# Nanobody substitutions against a Paenibacillaceae acetyltransferase

A helix-borne tryptophan marked the binding site on this Paenibacillaceae acetyltransferase, which also included an acidic loop and a hydrophobic patch.

Target sequence: MTYTYRKDRTNIDWTQVTRLLNGFGLTDCTPEQTERAFVNSAVNVFVFDGGQLIGCGRALSDGISQAAVYNIAVDEAYHHQGLGKKIIALILEETAGCNVVLYTHPDTVGWYEEQGFRRMKTGLALYHPDRISKLAGMGFI

Starting nanobody: EVKLVESGGGLVQPGGSLRLSCAASGKISSIGSMGWYRQTPGKQRDLVAYIRLDDDTKYGDSVKGRFTISRDNTKNTVYLQMNSLKPEDTAVYYCAAIPAFAGGHDFPGYWGQGTQVTVSS

Structure prediction before any mutation:
């Protein structure tokens, strides 16, 4: 099965992207908010099976030295085919001059380590008050 | 850790119905989606159905219209109502859960031990 990977936003259906991201709890956004987040991100990746969105990812970056990865998601029906790893690889390619950071669910830290990320010993987060209790309960802090 | 326990499998005649249940325990606040996968000998596990935090659902093509996934009010138990069962539905059915924020990963997820469903006359 061959999937299409796209980095541009031409004719993206933001309702599909939003459903994918909200469905995994990665965001709690409207389609307009989702579009705005991707427009403000230096790197976008979308994955399609025909006309159906099946994966996405984005990174914030200054284009010089720093990047942060967000919103990596693949539809459950398409897991275990390497799509998530390819999304990350495409983001890392586009941010090749940068320090690249992220934070993720504790159970998925190992998955990122397999792709060359290292645990950051001096990382600090000030999570938004509306989200800190949930994230703490999940073990992010 | 999250633990998943399936129940409700068994033997049924073609055209019949079964209801599978999957109860989750442990760090359940971390769960982002739950679902059912099935496996016949010698094959990979195929998606049957999943339900996400926002109640978005998806079904495998071969079960769409016959199976319904649902979640109880506690969100700790997921059900699969299987109607109009066919011999092709014979498989081990596994409950699976994927942590929130784990959506882009080859993460193994949490899996139950499986429950056998056999559809035969």
């Amino acid at each position: 099965m061959t999937y299409t990977y796209r980095k541009d936003r031409t004719n993206i259906d933001w309702t599909q992207v939003t459903r994918l991201l909200n469905g995994f709890g990665l965001t709690d956004c409207t389609p307009e908010q989702t579009e705005r987040a991707f427009v403000n991100s230096a790197v976008n990746v979308f994955v399609f099976d025909g006309g159906q969105l099946i994966g996405c990812g984005r990174a914030l970056s200054d284009g010089i030295s720093q990047a942060a990865v967000y919103n990596i998601a693949v539809d459950e029906a398409y897991h275990h085919q390497g799509l998530g790893k390819k999304i990350i690889a495409l983001i890392l390619e586009e941010t090749a001059g940068c320090n690249v950071v992220l934070y993720t669910h504790p159970d998925t830290v190992g998955w990122y380590e397999e792709q060359g990320f290292r645990r950051m010993k001096t990382g600090l987060a000030l999570y938004h008050p509306d989200r800190i209790s949930k994230l703490a309960g999940m073990g992010f802090i | 850790e999250v633990k998943l326990v399936e129940s409700g499998g068994g033997l049924v005649q073609p055209g019949g119905s079964l209801r599978l249940s999957c109860a989750a325990s442990g760090k359940i606040s971390s769960i982002g989606s739950m679902g059912w996968y099935r496996q016949t000998p010698g094959k990979q596990r195929d998606l049957v159905a999943y339900i996400r935090l926002d109640d978005d659902t998806k079904y495998g093509d071969s079960v769409k219209g016959r199976f319904t996934i649902s979640r109880d009010n506690t969100k700790n138990t997921v059900y699969l109502q299987m109607n109009s069962l066919k011999p092709e539905d014979t498989a081990v059915y596994y409950c699976a859960a994927i942590p929130a924020f784990a959506g882009g990963h080859d993460f193994p997820g949490y899996w139950g031990q499986g429950t056998q469903v056999t559809v035969s006359s």

No experiment stood behind the structures or binding outcomes below; all were computed predictions. Numbering ran sequentially along each chain, without an antibody scheme. Each candidate was built on the parent sequence, the best design at that point.

In the starting model, the binder's CDR2 met target G23 and the acidic D75 and E76. Its CDR3 reached target W111 and the patch around L135, M138 and F140.

## A100V+G103V

The predicted effect of A100V+G103V on binding was unfavorable. In CDR3, A100 had grazed target F24, H105 and M138, while G103 had made a backbone hydrogen bond with target V74. The candidate could not be placed reliably. Branched valines may have crowded the loop, but neither substitution was tested alone.

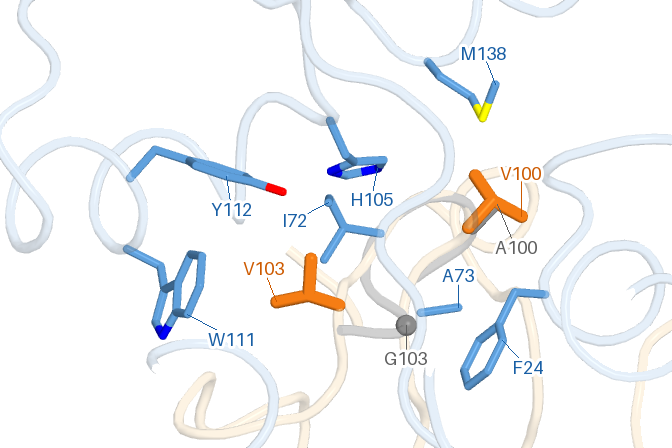
Binder A100V+G103V near target F24, H105 and W111, with old side chains gray, new ones orange and target residues blue. These views use one predicted model apiece and draw its polar contacts as dashes; only those that persist from model to model count as bonds in the text.

## Y50N+F101N

As far as predicted binding went, Y50N+F101N was detrimental. Y50 in CDR2 had hydrogen-bonded to target D75, and F101 in CDR3 had covered the hydrophobic patch. No dependable complex emerged, plausibly because small polar amides could not replace one or both aromatic surfaces.

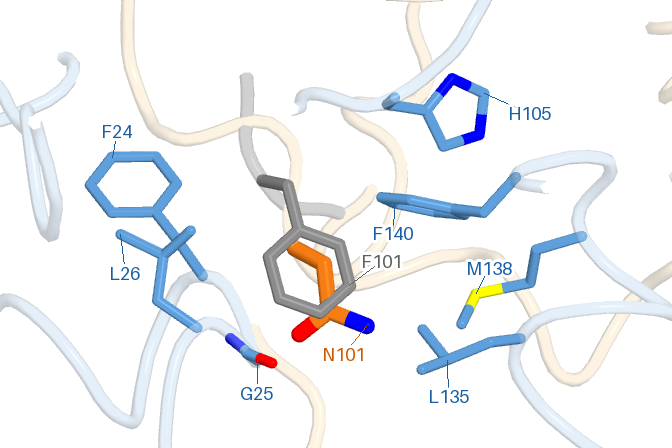
Binder F101N beside target L26, L135, M138 and F140.

## R52K

I read R52K as a loss for predicted binding. R52 in CDR2 had formed salt bridges with target D75 and E76 and rested against G23. Lysine kept the charge, yet its binding geometry was uncertain, suggesting that arginine's broad, forked tip mattered for engaging both acids.

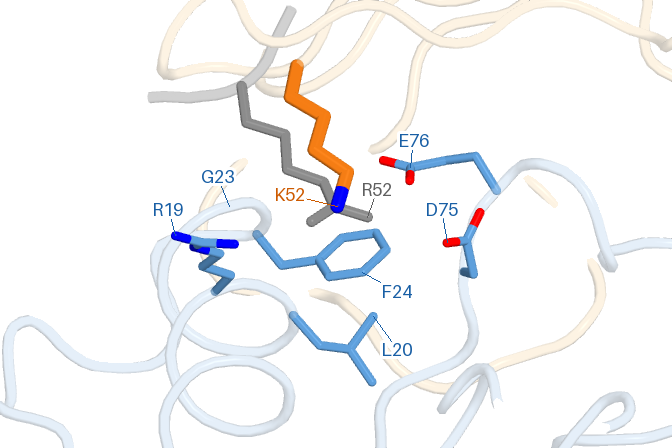
Binder R52K near target G23, D75 and E76.

## L53E+G103P

For L53E+G103P, computed binding showed a loss relative to the parent sequence. L53 in CDR2 and G103 in CDR3 had made backbone hydrogen bonds with target G23 and V74, respectively. No convincing arrangement remained. Proline restricts the backbone and lacks an amide hydrogen, although the new glutamate could also have been responsible.

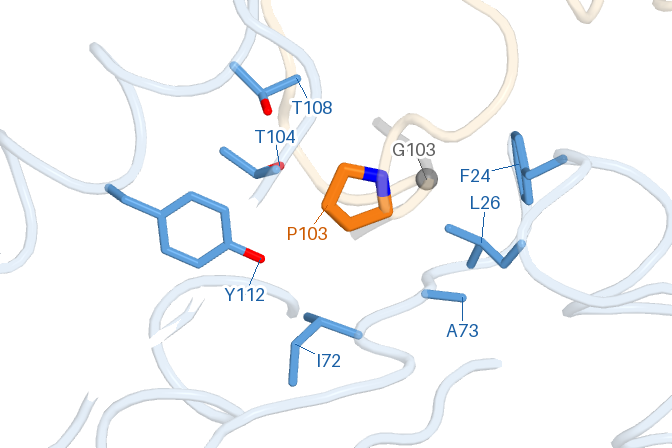
Binder G103P near target F24, I72 and A73.

## G103I

With G103I installed, the nanobody was predicted to be an inferior binder. This substitution isolated the glycine paired with target V74, and it left the complex poorly defined. That close backbone approach probably had little room for a side chain, or needed a bend that glycine adopts easily.

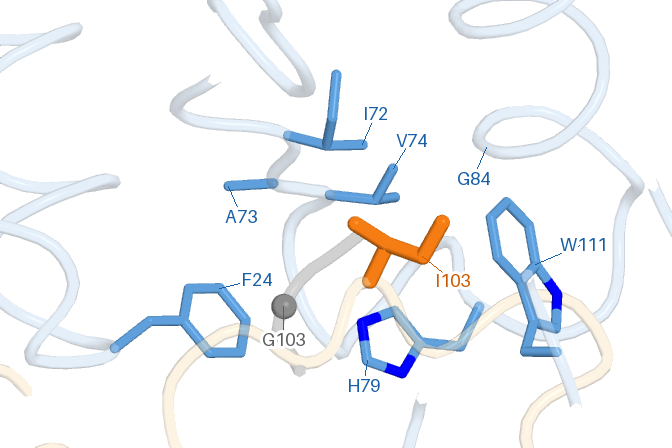
Binder G103I beside target I72, A73 and V74.

## G104S

The modelled effect of G104S on binding was unfavorable. G104 in CDR3 had only brushed target I72, A73 and V74, and the serine version found no reliable placement. Those faint contacts did not explain the loss; loop shape may have mattered.

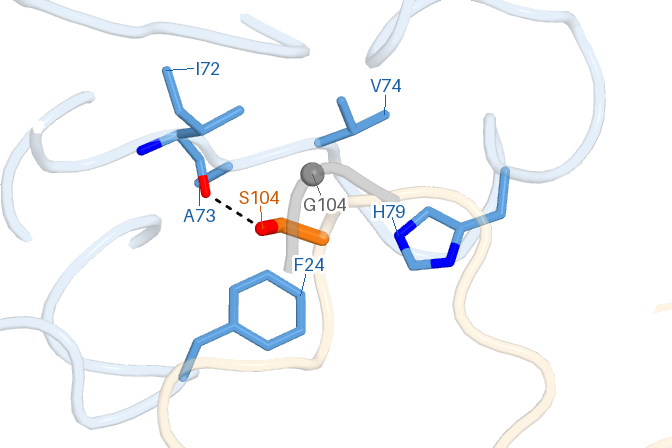
Binder G104S near target I72, A73 and V74.

## Y50H+R52P

For target binding, Y50H+R52P was expected to be detrimental. Both CDR2 residues had engaged target D75 and E76, and the candidate gave no trustworthy complex. Proline could not supply arginine's salt bridges, and histidine might have fallen short of tyrosine's reach, but their effects were not separated.

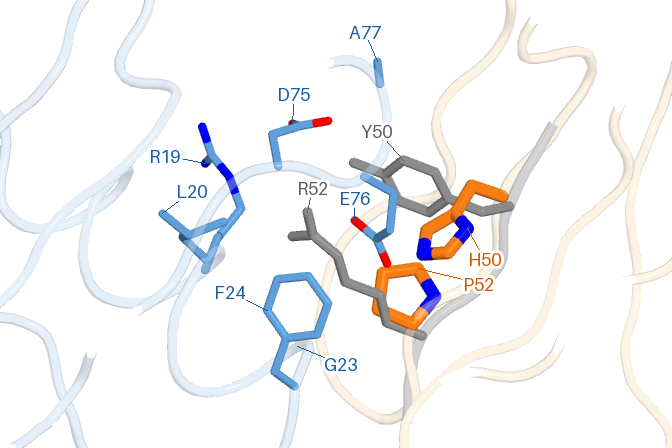
Binder Y50H+R52P, overlaid on the parent's pose, near target D75, E76 and A77.

## S30W+R52T+H105K

As I saw it, S30W+R52T+H105K was a predicted loss for binding. S30 in CDR1 had skimmed target H105 and M138, and binder R52 had bridged the acidic pair. The binder's own H105, in CDR3, had lain against target T108, W111 and Y112, hydrogen-bonding to the last. With the new placement uncertain, no single substitution could be blamed.

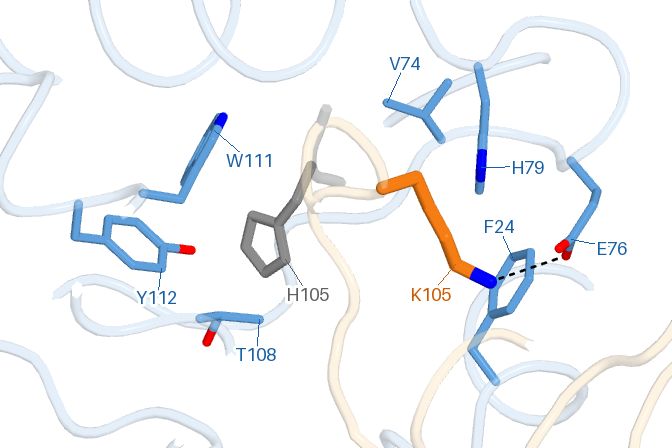
Binder H105K near target T108, W111 and Y112.

## D54N

Computed binding of D54N showed a gain over the parent sequence. D54 in CDR2 had scarcely reached target G23, whereas N54 settled against it and hydrogen-bonded to the backbone of target R19. Binder D56 also gained a salt bridge with R19. Unlike charged aspartate, asparagine can donate a hydrogen bond to a backbone carbonyl, which probably suited this helix. D54N was carried forward.

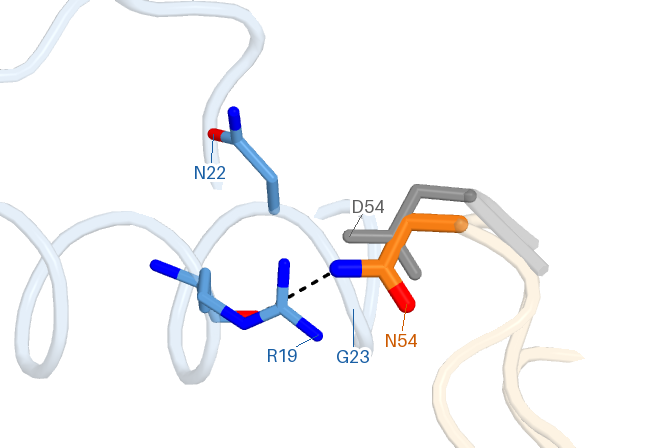
Binder D54N beside target R19, N22 and G23.

## H105Y

With H105Y installed, the nanobody was predicted to bind about equally well. Tyrosine lay against target T108 and W111 as histidine had, suggesting that either ring could serve. Binder I98 gained contact with target F24, but binder D106 lost its hydrogen bond to target H80, and binder F107 its packing against target D107. The substitution was not kept.

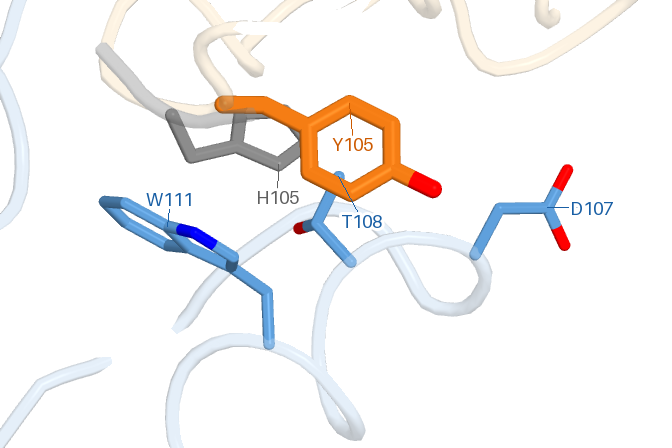
Binder H105Y beside target D107, T108 and W111.

## G103L

The prediction for G103L was an unfavorable effect on binding. In the parent sequence, the glycine backbone hydrogen-bonded to both target V74 and H79. Leucine yielded no credible docking arrangement, consistent with the limits on space or backbone shape inferred for isoleucine.

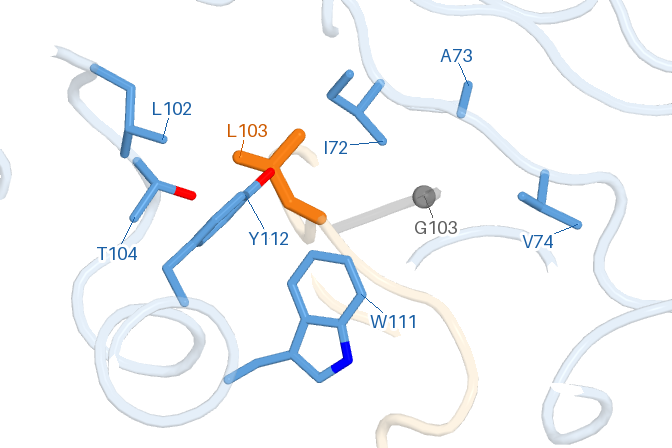
Binder G103L, overlaid on the parent's pose, near target I72, V74 and W111.

## K58N+F101M+A102F

As far as modelled binding went, K58N+F101M+A102F was beneficial. In CDR3, A102 had contacted target T108, while F102 also reached W111 and Y112. Binder M101 kept the backbone bond to target F24 and the contact with F140, exchanging L26 for L135 and M138. In CDR2, N58 largely gave up lysine's contact with target A77. Binder H105 shifted from target W111 to H79.

Filling the space beside the target's aromatic rings was a plausible cause, although no substitution was isolated. All three were carried forward.

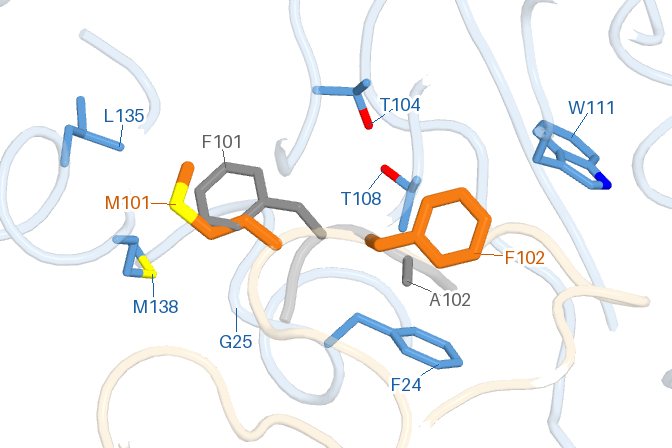
Binder F101M+A102F near target F24, T108, W111 and M138.

## L53G

I read L53G as a large loss for predicted binding. Binder L53 had hydrogen-bonded to target G23 through its backbone, which glycine could do in principle, yet the candidate had no well-defined position. Leucine may have helped hold CDR2 in shape, while glycine left it too flexible.

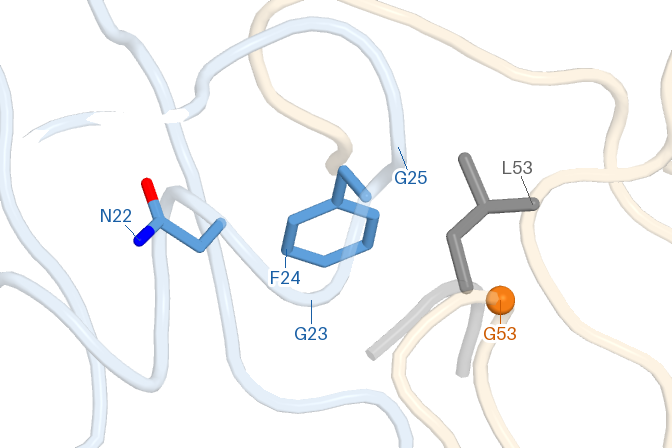
Binder L53G beside target N22, G23 and F24.

## F107G+G109Y

For F107G+G109Y, computed binding showed a large gain over the parent sequence. In CDR3, F107 had leaned on target D107, T108 and W111, whereas G107 only grazed W111. Binder G109 had lacked a steady partner, but Y109 lay against target H79 and H80 and hydrogen-bonded to H79. Binder H105 added contacts with target I72 and A73, and binder N54 with target N22.

Moving the aromatic bulk may have let the loop seat better, with tyrosine offering the histidines both a ring and a hydroxyl. The substitutions were tested and carried forward together.

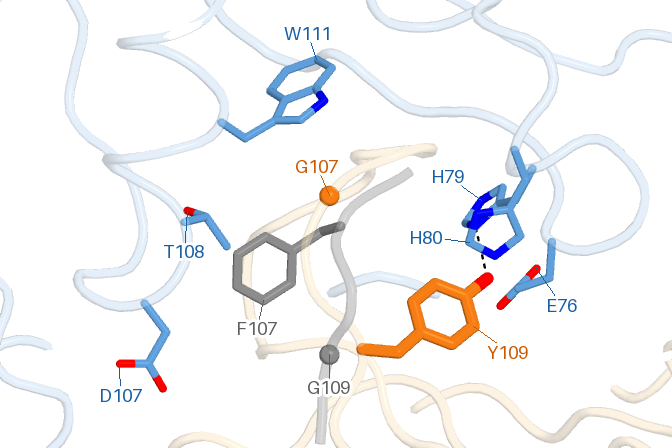
Binder F107G+G109Y near target H79, H80, D107 and W111.

## K27R+F102L

With K27R+F102L installed, the nanobody was predicted to be a far inferior binder. R27 in CDR1 retained little of lysine's contact with target M138. Binder L102 kept target T108 but lost W111 and Y112, and binder S30, N54 and P99 also shed contacts. Leucine probably filled the aromatic site less well, though K27R may have contributed.

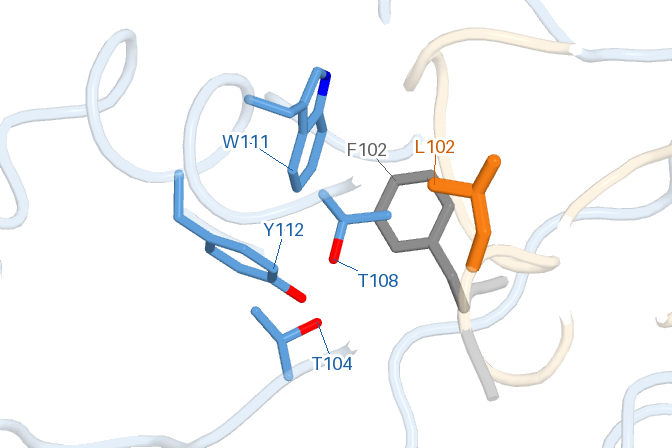
Binder F102L beside target T108, W111 and Y112.

## P99L+M101Y+F102L

The predicted effect of P99L+M101Y+F102L on binding was strongly unfavorable. In CDR3, L99 kept target H105 but traded T108 for D107. Binder Y101 still reached the hydrophobic patch but lost the backbone bond to target F24, and binder L102 made no lasting contact. The loop may have shifted as a whole. Both candidates containing F102L fared badly, which implicated it without isolating it.

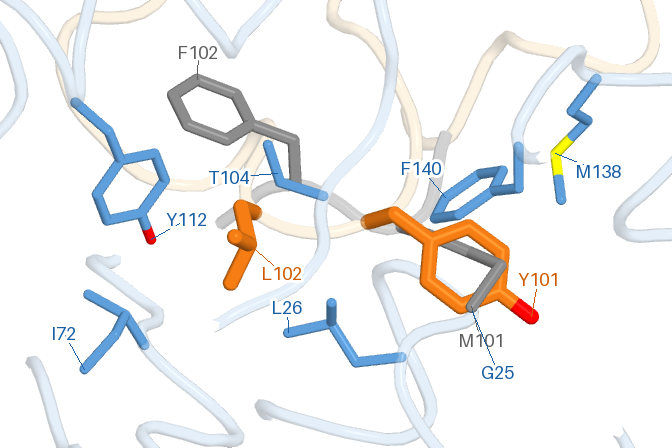
Binder M101Y+F102L near target L26, Y112, M138 and F140.

## The final sequence and the target's preferences

The best design carried D54N+K58N+F101M+A102F+F107G+G109Y. Its predicted binding ranked far above the start, with moderate confidence in the modelled interface.

Final nanobody: EVKLVESGGGLVQPGGSLRLSCAASGKISSIGSMGWYRQTPGKQRDLVAYIRLNDDTNYGDSVKGRFTISRDNTKNTVYLQMNSLKPEDTAVYYCAAIPAMFGGHDGPYYWGQGTQVTVSS

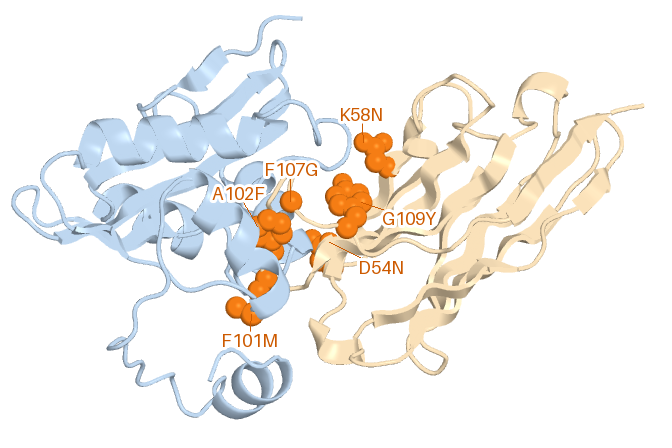
The final complex, with the target pale blue, the binder pale orange and side chains differing from the start as orange spheres.

In CDR2, the predictions favored arginine at 52, alongside Y50, against target D75 and E76. They also favored leucine at 53 and a neutral hydrogen-bond donor at 54 facing the backbone of target R19.

In CDR3, they favored glycines at 103 and 104 beside target V74, and accepted histidine or tyrosine at 105 where tested. Evidence from combined substitutions supported a hydrophobic methionine at 101 on the patch around target M138, phenylalanine at 102 against target W111 and Y112, and glycine at 107 paired with a tyrosine at 109 reaching target H79 and H80.

The predictions argued against adding side chains at binder 103 or 104, exchanging R52 even for lysine, or reducing L53 to glycine. Less directly, they also disfavored small polar residues at 50 and 101 and the loss of the ring at 102.